The starting design was a nanobody against the NAD-binding domain of a decarboxylating phosphogluconate dehydrogenase from Bacillota.

Target: MKKIGFIGVGIMGKSMVRNLMKTGYELHIYARTKAKVDDVISEGAIFHESIKECVPGCDAVITIVGFPRDVEEVYFDEGGILENADPGTYLIDMTTTSPMLAEKISKEGTEKDSMCWMRL

Starting design: QVQLVETGGGLVQPGGSLRLSCAASGFTFSKSDMGWARQVPGKGLEWVSYIDSDGTADYQDSVKGRFTISRDNAKSTVYLQMNSLKPEDTAVYYCATLFIYPEILRIEISWGQGTQVTVSS

This is the structural model for those sequences.
């Protein structure tokens, strides 16, 4: 596992991106406002203009958006993660999802703990 | 067991101030990153601020200059001082702590129960 897609790179997500890059992962990031993540881009993260451009080819996709409604939008909306992730991609959501949303996601993978883990 | 308990929310007039507190227990607070996020009814979650274990802070653009995050490691408490409050700051505010285990690609967030902030005339 080498390429990581990271969706929701805000002020908390930057800490995660930096830690993962230090470990040796290649970070592919998407954020709605590029200027807010220019610092992590300058540190080596690879910026993409959309989820559609960010997600293909990643071994795993991490989301940190906080709440179930935001998770549902990022995963299931047109141009979202599920539409663009390759088969075998690990999907790691860092939020507590609703039971109904967690059930919908888990059809493709196995949920292990407080993190939603899924493989396509 | 990680526990995060927010206090200090309430009803305030536009231009007013509030100070949120988050009491933490069940982990080594002095070595953790802490943050605040907010949920506006009918909208998604947005991250407001974070502070690392060294006390270095960052803020979303809409609150820069108005909000200040700080920590007191002796009390295992993180604060959010909110000045010049606007109606759009109305939300449930959540305290969070972040645990990263990069060698196994594991990231954990623990959340508090939230405290309501309402900015209204």
């Amino acid at each position: 596992m080498k390429k990581i897609g990271f969706i929701g790179v805000g002020i908390m997500g930057k800490s995660m991106v930096r830690n993962l890059m230090k470990t040796g992962y290649e970070l592919h990031i998407y954020a709605r406002t590029k200027a807010k993540v220019d610092d992590v881009i300058s540190e080596g993260a690879i910026f993409h203009e959309s989820i559609k451009e960010c997600v293909p080819g990643c071994d795993a996709v991490i989301t940190i958006v906080g709440f179930p409604r935001d998770v549902e939008e990022v995963y299931f909306d047109e141009g979202g993660i599920l539409e663009n992730a390759d088969p075998g991609t690990y999907l790691i959501d860092m939020t507590t999802t609703s039971p109904m949303l967690a059930e919908k996601i888990s059809k493709e993978g196995t949920e292990k703990d407080s993190m939603c883990w899924m493989r396509l | 067991q990680v526990q995060l308990v927010e206090t200090g929310g309430g009803l305030v007039q536009p231009g007013g101030s509030l100070r949120l507190s988050c009491a933490a227990s069940g982990f080594t607070f002095s070595k953790s990153d802490m943050g605040w996020a907010r949920q506006v009814p009918g909208k998604g979650l947005e991250w407001v601020s974070y502070i690392d274990s060294d006390g270095t802070a960052d803020y979303q653009d809409s609150v820069k200059g108005r909000f200040t995050i700080s920590r007191d490691n002796a009390k295992s408490t993180v604060y959010l001082q909110m000045n010049s409050l606007k109606p759009e700051d109305t939300a449930v505010y959540y305290c969070a702590t972040l645990f990263i285990y990069p060698e196994i690609l594991r990231i954990e967030i623990s959340w508090g129960q939230g405290t309501q902030v309402t900015v209204s005339s």

With each chain numbered sequentially, binder W47 and Y50 rested on target I11 and M12, while binder D33 and D58 made polar contacts with S15 and K14 on the same target helix. CDR3 covered a largely hydrophobic surface that included target I4, M16, L20, I62, I92 and M94. All structures and binding effects here are computed and would need testing by experiment. Each mutant was compared with its parent, the best design up to that point.

## Mutant 1: G35D

Binder G35, in CDR1, had no consistent contact with the target. Aspartate there was inferior by the score. No reliable binding pose emerged, possibly because a charge was costly to bury near target M12.

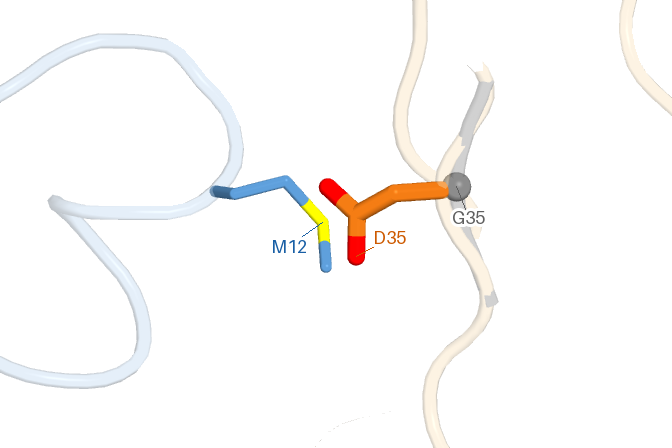
G35D overlaid on the parent's pose near target M12, with the old residue gray, the new orange and the target blue. Each close-up shows one of several predicted models, with close polar atoms joined by dashes; the description keeps to bonds found in a majority of the models.

## Mutant 2: G35L and L105I

Leucine at binder G35 was paired with isoleucine at CDR3 residue L105, which had touched target M1, I4, L20 and I92. Predicted affinity fell. The binder could not be placed with confidence, and neither change could be blamed alone.

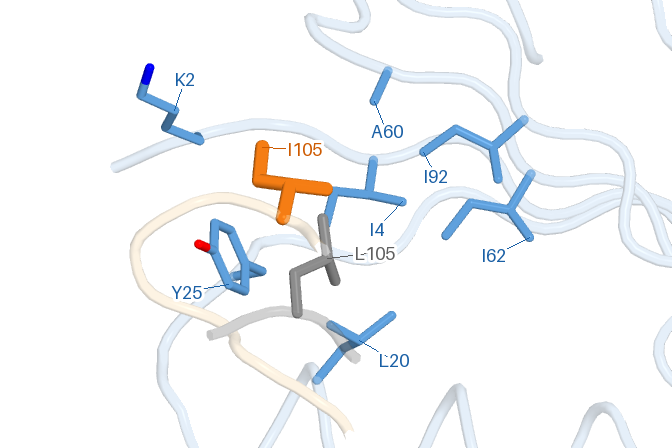
L105I among target I4, L20, Y25 and I92.

## Mutant 3: G35Y and L105V

The same glycine became tyrosine, and L105 was shortened to valine. Predicted affinity was about unchanged, and the starting design remained the parent. In a shifted pose, Y35 lay against target M12 and hydrogen-bonded to S15, while V105 reached only target M1. Gains at one site may have offset losses at the other.

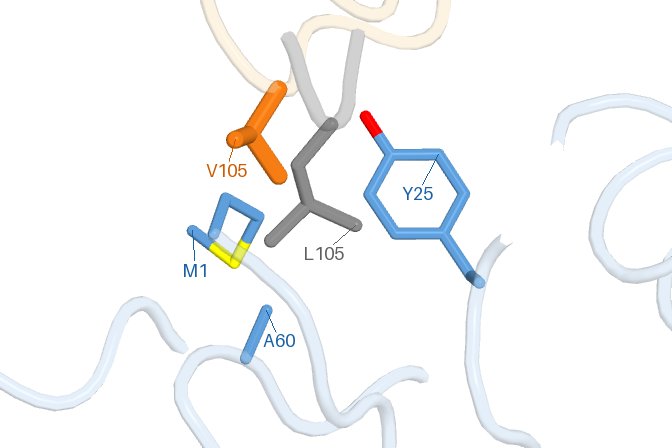
L105V near target M1, Y25 and A60, with the parent overlaid on the new pose.

## Mutant 4: Y59V and I107L

Binder Y59, in CDR2, had only grazed target I11, whereas I107, in CDR3, sat against target M16, I62 and M94. The pair was predicted to stabilize the complex, and both changes were carried forward. V59 stayed peripheral, L107 touched target I62 and M94, and binder R106 lost its salt bridge to target D113. These contacts did not explain the gain, although leucine's shape may have fitted better.

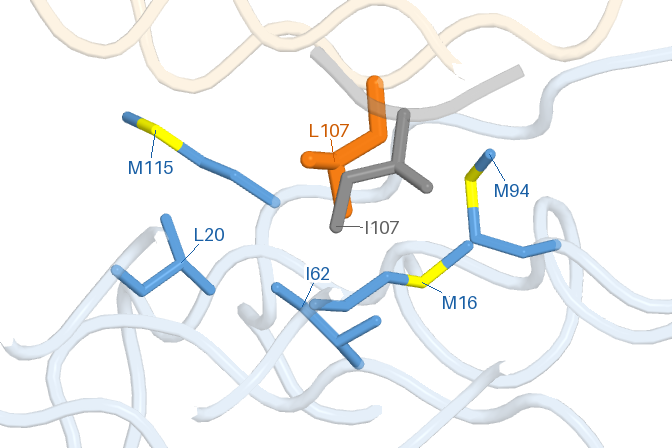
I107L among target M16, I62 and M94.

## Mutant 5: L105F

In the new parent, binder L105 nestled among target M1, I4, Y25 and I92. Phenylalanine was inferior by the score. It gave no dependable pose, suggesting that a rigid ring fitted this site poorly despite being hydrophobic.

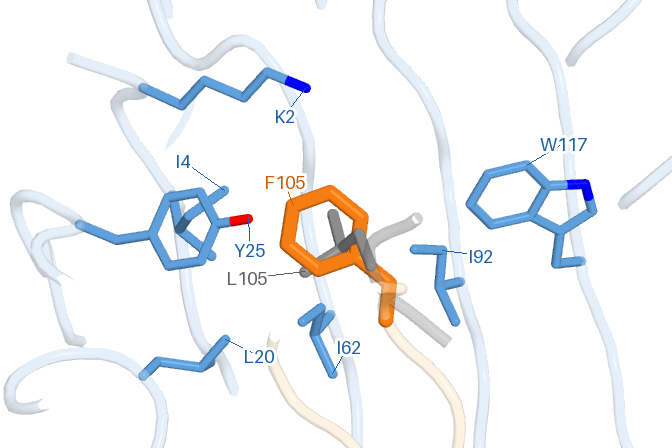
L105F among target I4, Y25, I92 and W117.

## Mutant 6: I100V

This change removed one carbon from CDR3 residue I100, which had contacted target M16 and N19. Predicted affinity rose, and the mutant became the parent. V100 kept only the N19 contact, while binder L98 gained target S15 and binder L107 traded target I62 for M16. The smaller side chain may have let the loop settle more comfortably against the helix.

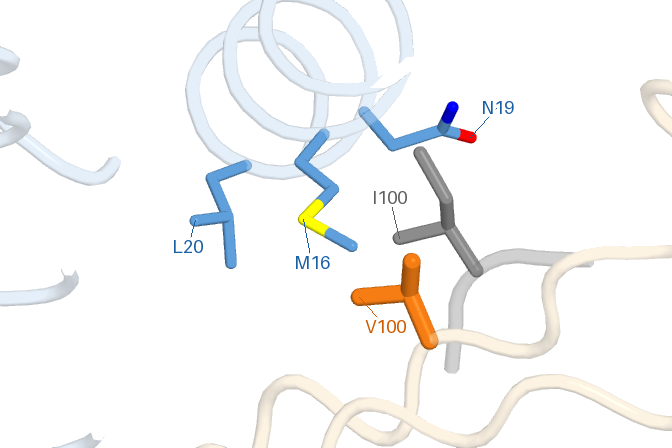
I100V beside target M16, N19 and L20.

## Mutant 7: L105I and L107I

Two CDR3 leucines became isoleucines: L105, which touched target M1, I4, Y25 and I92, and L107, which touched target M16 and M94. The mutant was far inferior by the score. I105 no longer reached target I4, I107 added target I62, and binder W47 lost target I11. Branching next to the backbone may have disturbed the loop's fit, though the two effects were not separated.

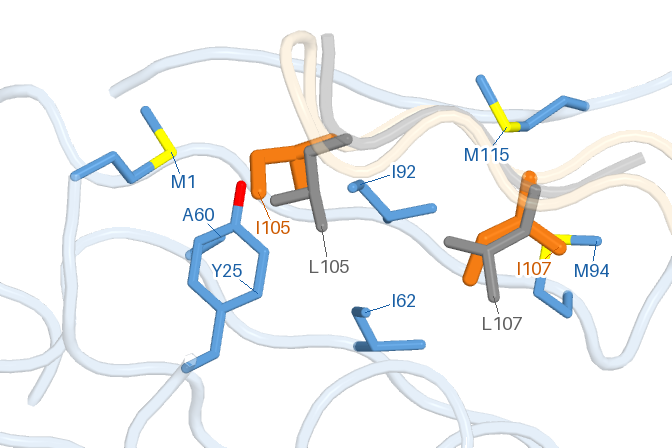
L105I and L107I with target M1, Y25, I62, I92 and M94.

## Mutant 8: L98W

Binder L98, early in CDR3, lay along target M12, S15 and M16. Tryptophan was predicted to destabilize the complex greatly. It kept both methionines but lost S15, and binder L45 parted from target P99. The large ring probably kept the binder from seating properly on the helix.

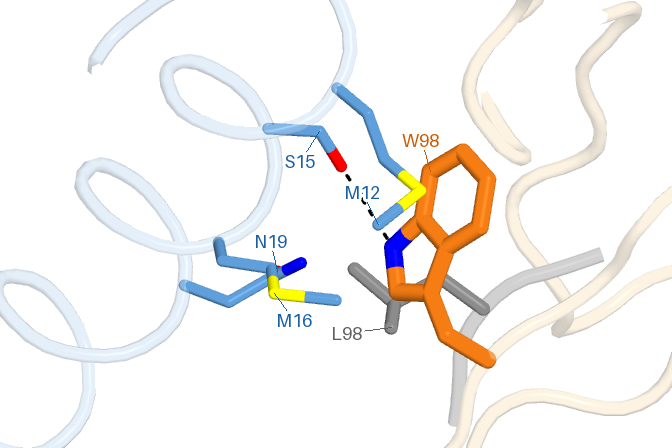
L98W against target M12, S15, M16 and N19.

## Mutant 9: Y50M

Binder Y50, in CDR2, contacted target I11 and S15 and hydrogen-bonded to R18. With methionine, predicted affinity rose sharply, and the change was kept. M50 lay on target I11 and M12, and binder L107 gained target L20. Binder D58 formed a salt bridge with target K14, though it also approached the like-charged target D39. A flexible, nonpolar chain seemed to suit this patch well enough to outweigh the lost hydrogen bond.

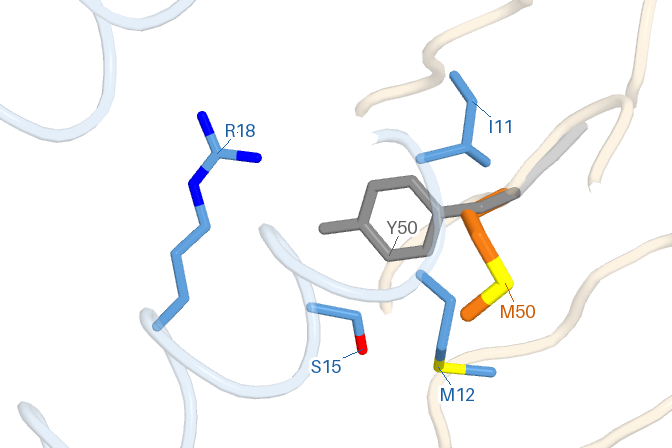
Y50M with target I11, M12, S15 and R18.

## Mutant 10: M50Y and L105K

Binder M50, on target I11 and M12, reverted to tyrosine, and lysine replaced L105 amid target M1, I4, Y25 and I92. Predicted affinity fell steeply. No trustworthy pose was found. Giving up methionine and putting a charge in a hydrophobic site probably both contributed.

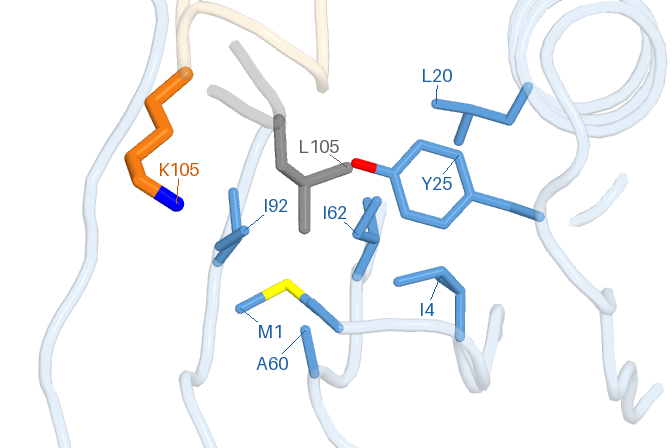
L105K overlaid on the parent's pose among target M1, I4, Y25 and I92.

## Mutant 11: L98F

Phenylalanine replaced binder L98, still in contact with target M12, S15 and M16. The result was far inferior by the score. The pose shifted, F98 kept the methionines but lost S15, and the salt bridge from binder R106 to target D113 broke. As with tryptophan, an aromatic ring appeared too bulky here.

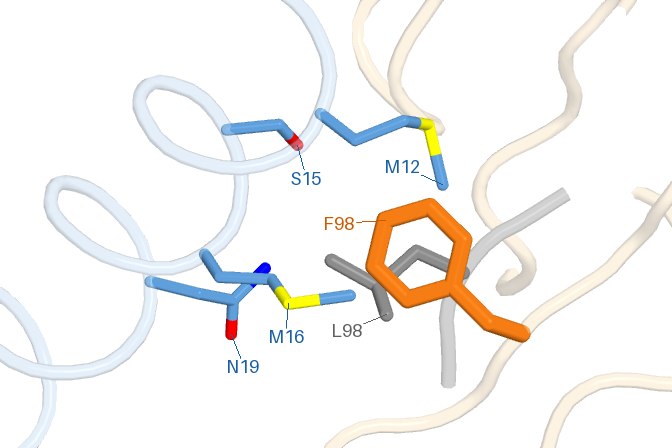
L98F against target M12, S15, M16 and N19.

## Mutant 12: L107I

Binder L107 now touched target L20, I62, M94 and M115 and made a backbone hydrogen bond to S114. Restoring isoleucine alone was predicted to destabilize the complex severely. I107 reached only target M16 and M94 and lacked that bond, while neighboring R106 and I109 lost contact with target M115 and M12, respectively. Because the two side chains are isomers, the position of the branch was the likely cause.

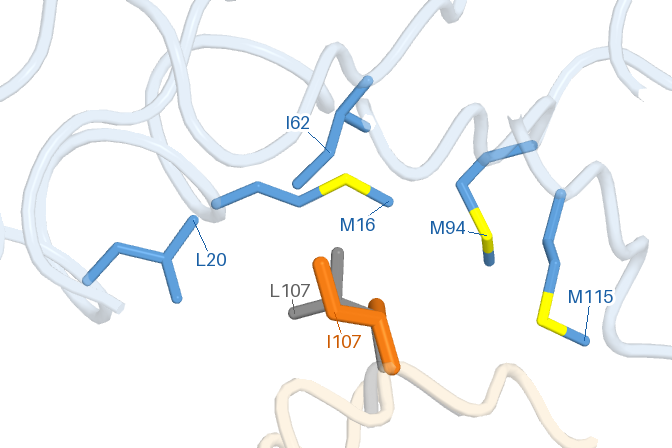
L107I among target M16, L20, I62, M94 and M115.

## Mutant 13: D58K and L107N

Binder D58 touched target I11 and paired with K14, close to D39. Its charge was reversed, and asparagine replaced L107 among target L20, I62, M94 and M115. Predicted affinity fell a long way, and the pose was uncertain. Repulsion from target K14 or burial of a polar amide could each have been responsible.

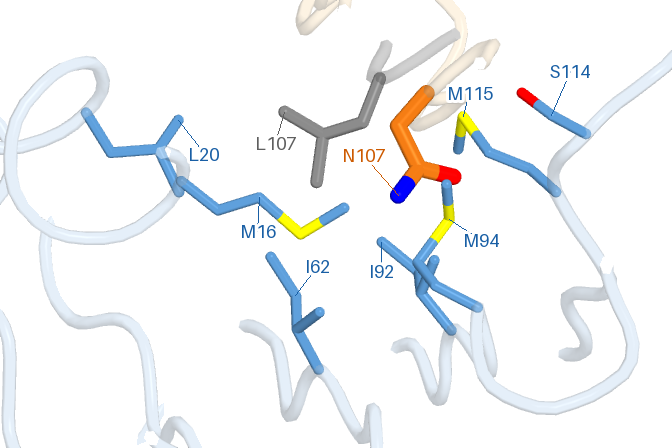
L107N overlaid on the parent's pose near target L20, I62, M94 and S114.

## Mutant 14: D33T

Binder D33, in CDR1, hydrogen-bonded to target S15 and N19. Threonine was predicted to destabilize the complex. It merely brushed those residues, and binder L107 and I109 lost target L20 and M16, respectively. A single hydroxyl on a shorter side chain probably could not bridge both partners as the carboxylate had.

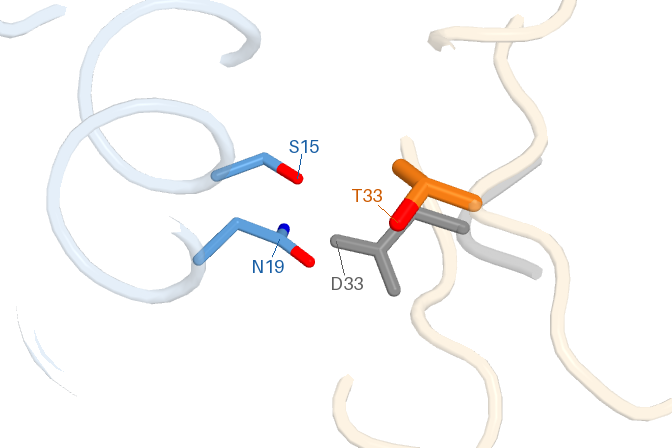
D33T beside target S15 and N19.

## Mutant 15: L105H

Histidine took the place of binder L105 between target M1, I4, Y25 and I92. The mutant was far inferior by the score. H105 touched only target M1 and W117, and binder D58 and L98 lost contacts with the target helix. The polar ring probably suited the hydrophobic site poorly, with effects spreading across the interface.

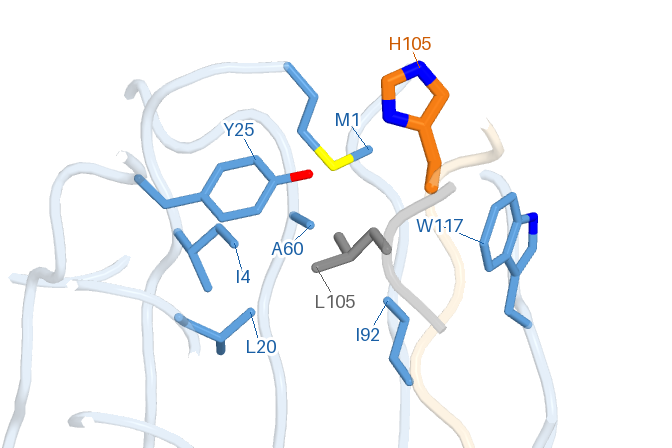
L105H among target M1, I4, Y25, I92 and W117.

## The resulting design

The best design was mutant 9, carrying Y50M, Y59V, I100V and I107L. It was far superior to the start by the score, and its interface was predicted with confidence.

Final design: QVQLVETGGGLVQPGGSLRLSCAASGFTFSKSDMGWARQVPGKGLEWVSMIDSDGTADVQDSVKGRFTISRDNAKSTVYLQMNSLKPEDTAVYYCATLFVYPEILRLEISWGQGTQVTVSS

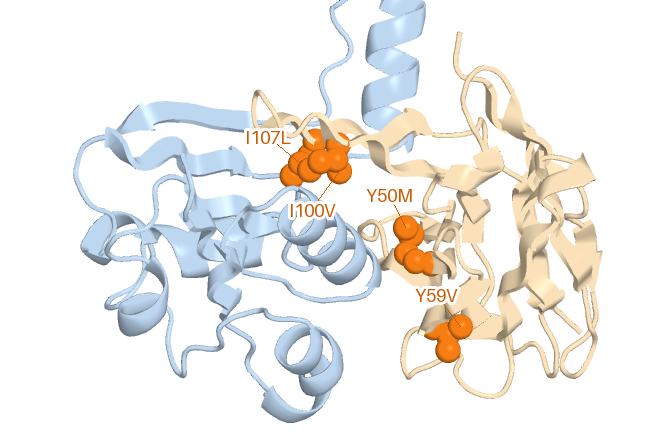
The final complex, with the target pale blue, the binder pale orange and the changed side chains as orange spheres.

The predictions favored nonpolar, nonaromatic side chains of particular shapes at the heart of the interface. In CDR3, that meant leucine at 105 for target M1, I4, Y25 and I92, and leucine at 107 for target L20, I62, M94 and M115. Along the target helix from I11 to N19, they favored binder M50, L98 and the compact V100, with D33 supplying hydrogen bonds. Binder D58 paired with target K14, but neither it nor V59 was tested alone.

The changes to avoid, by these predictions, were aromatic rings at binder 98 or 105, tyrosine at 50, isoleucine at 107, threonine at 33 and aspartate at 35. Lysine at 105 and asparagine at 107 also looked unfavorable, though each was seen only alongside another change.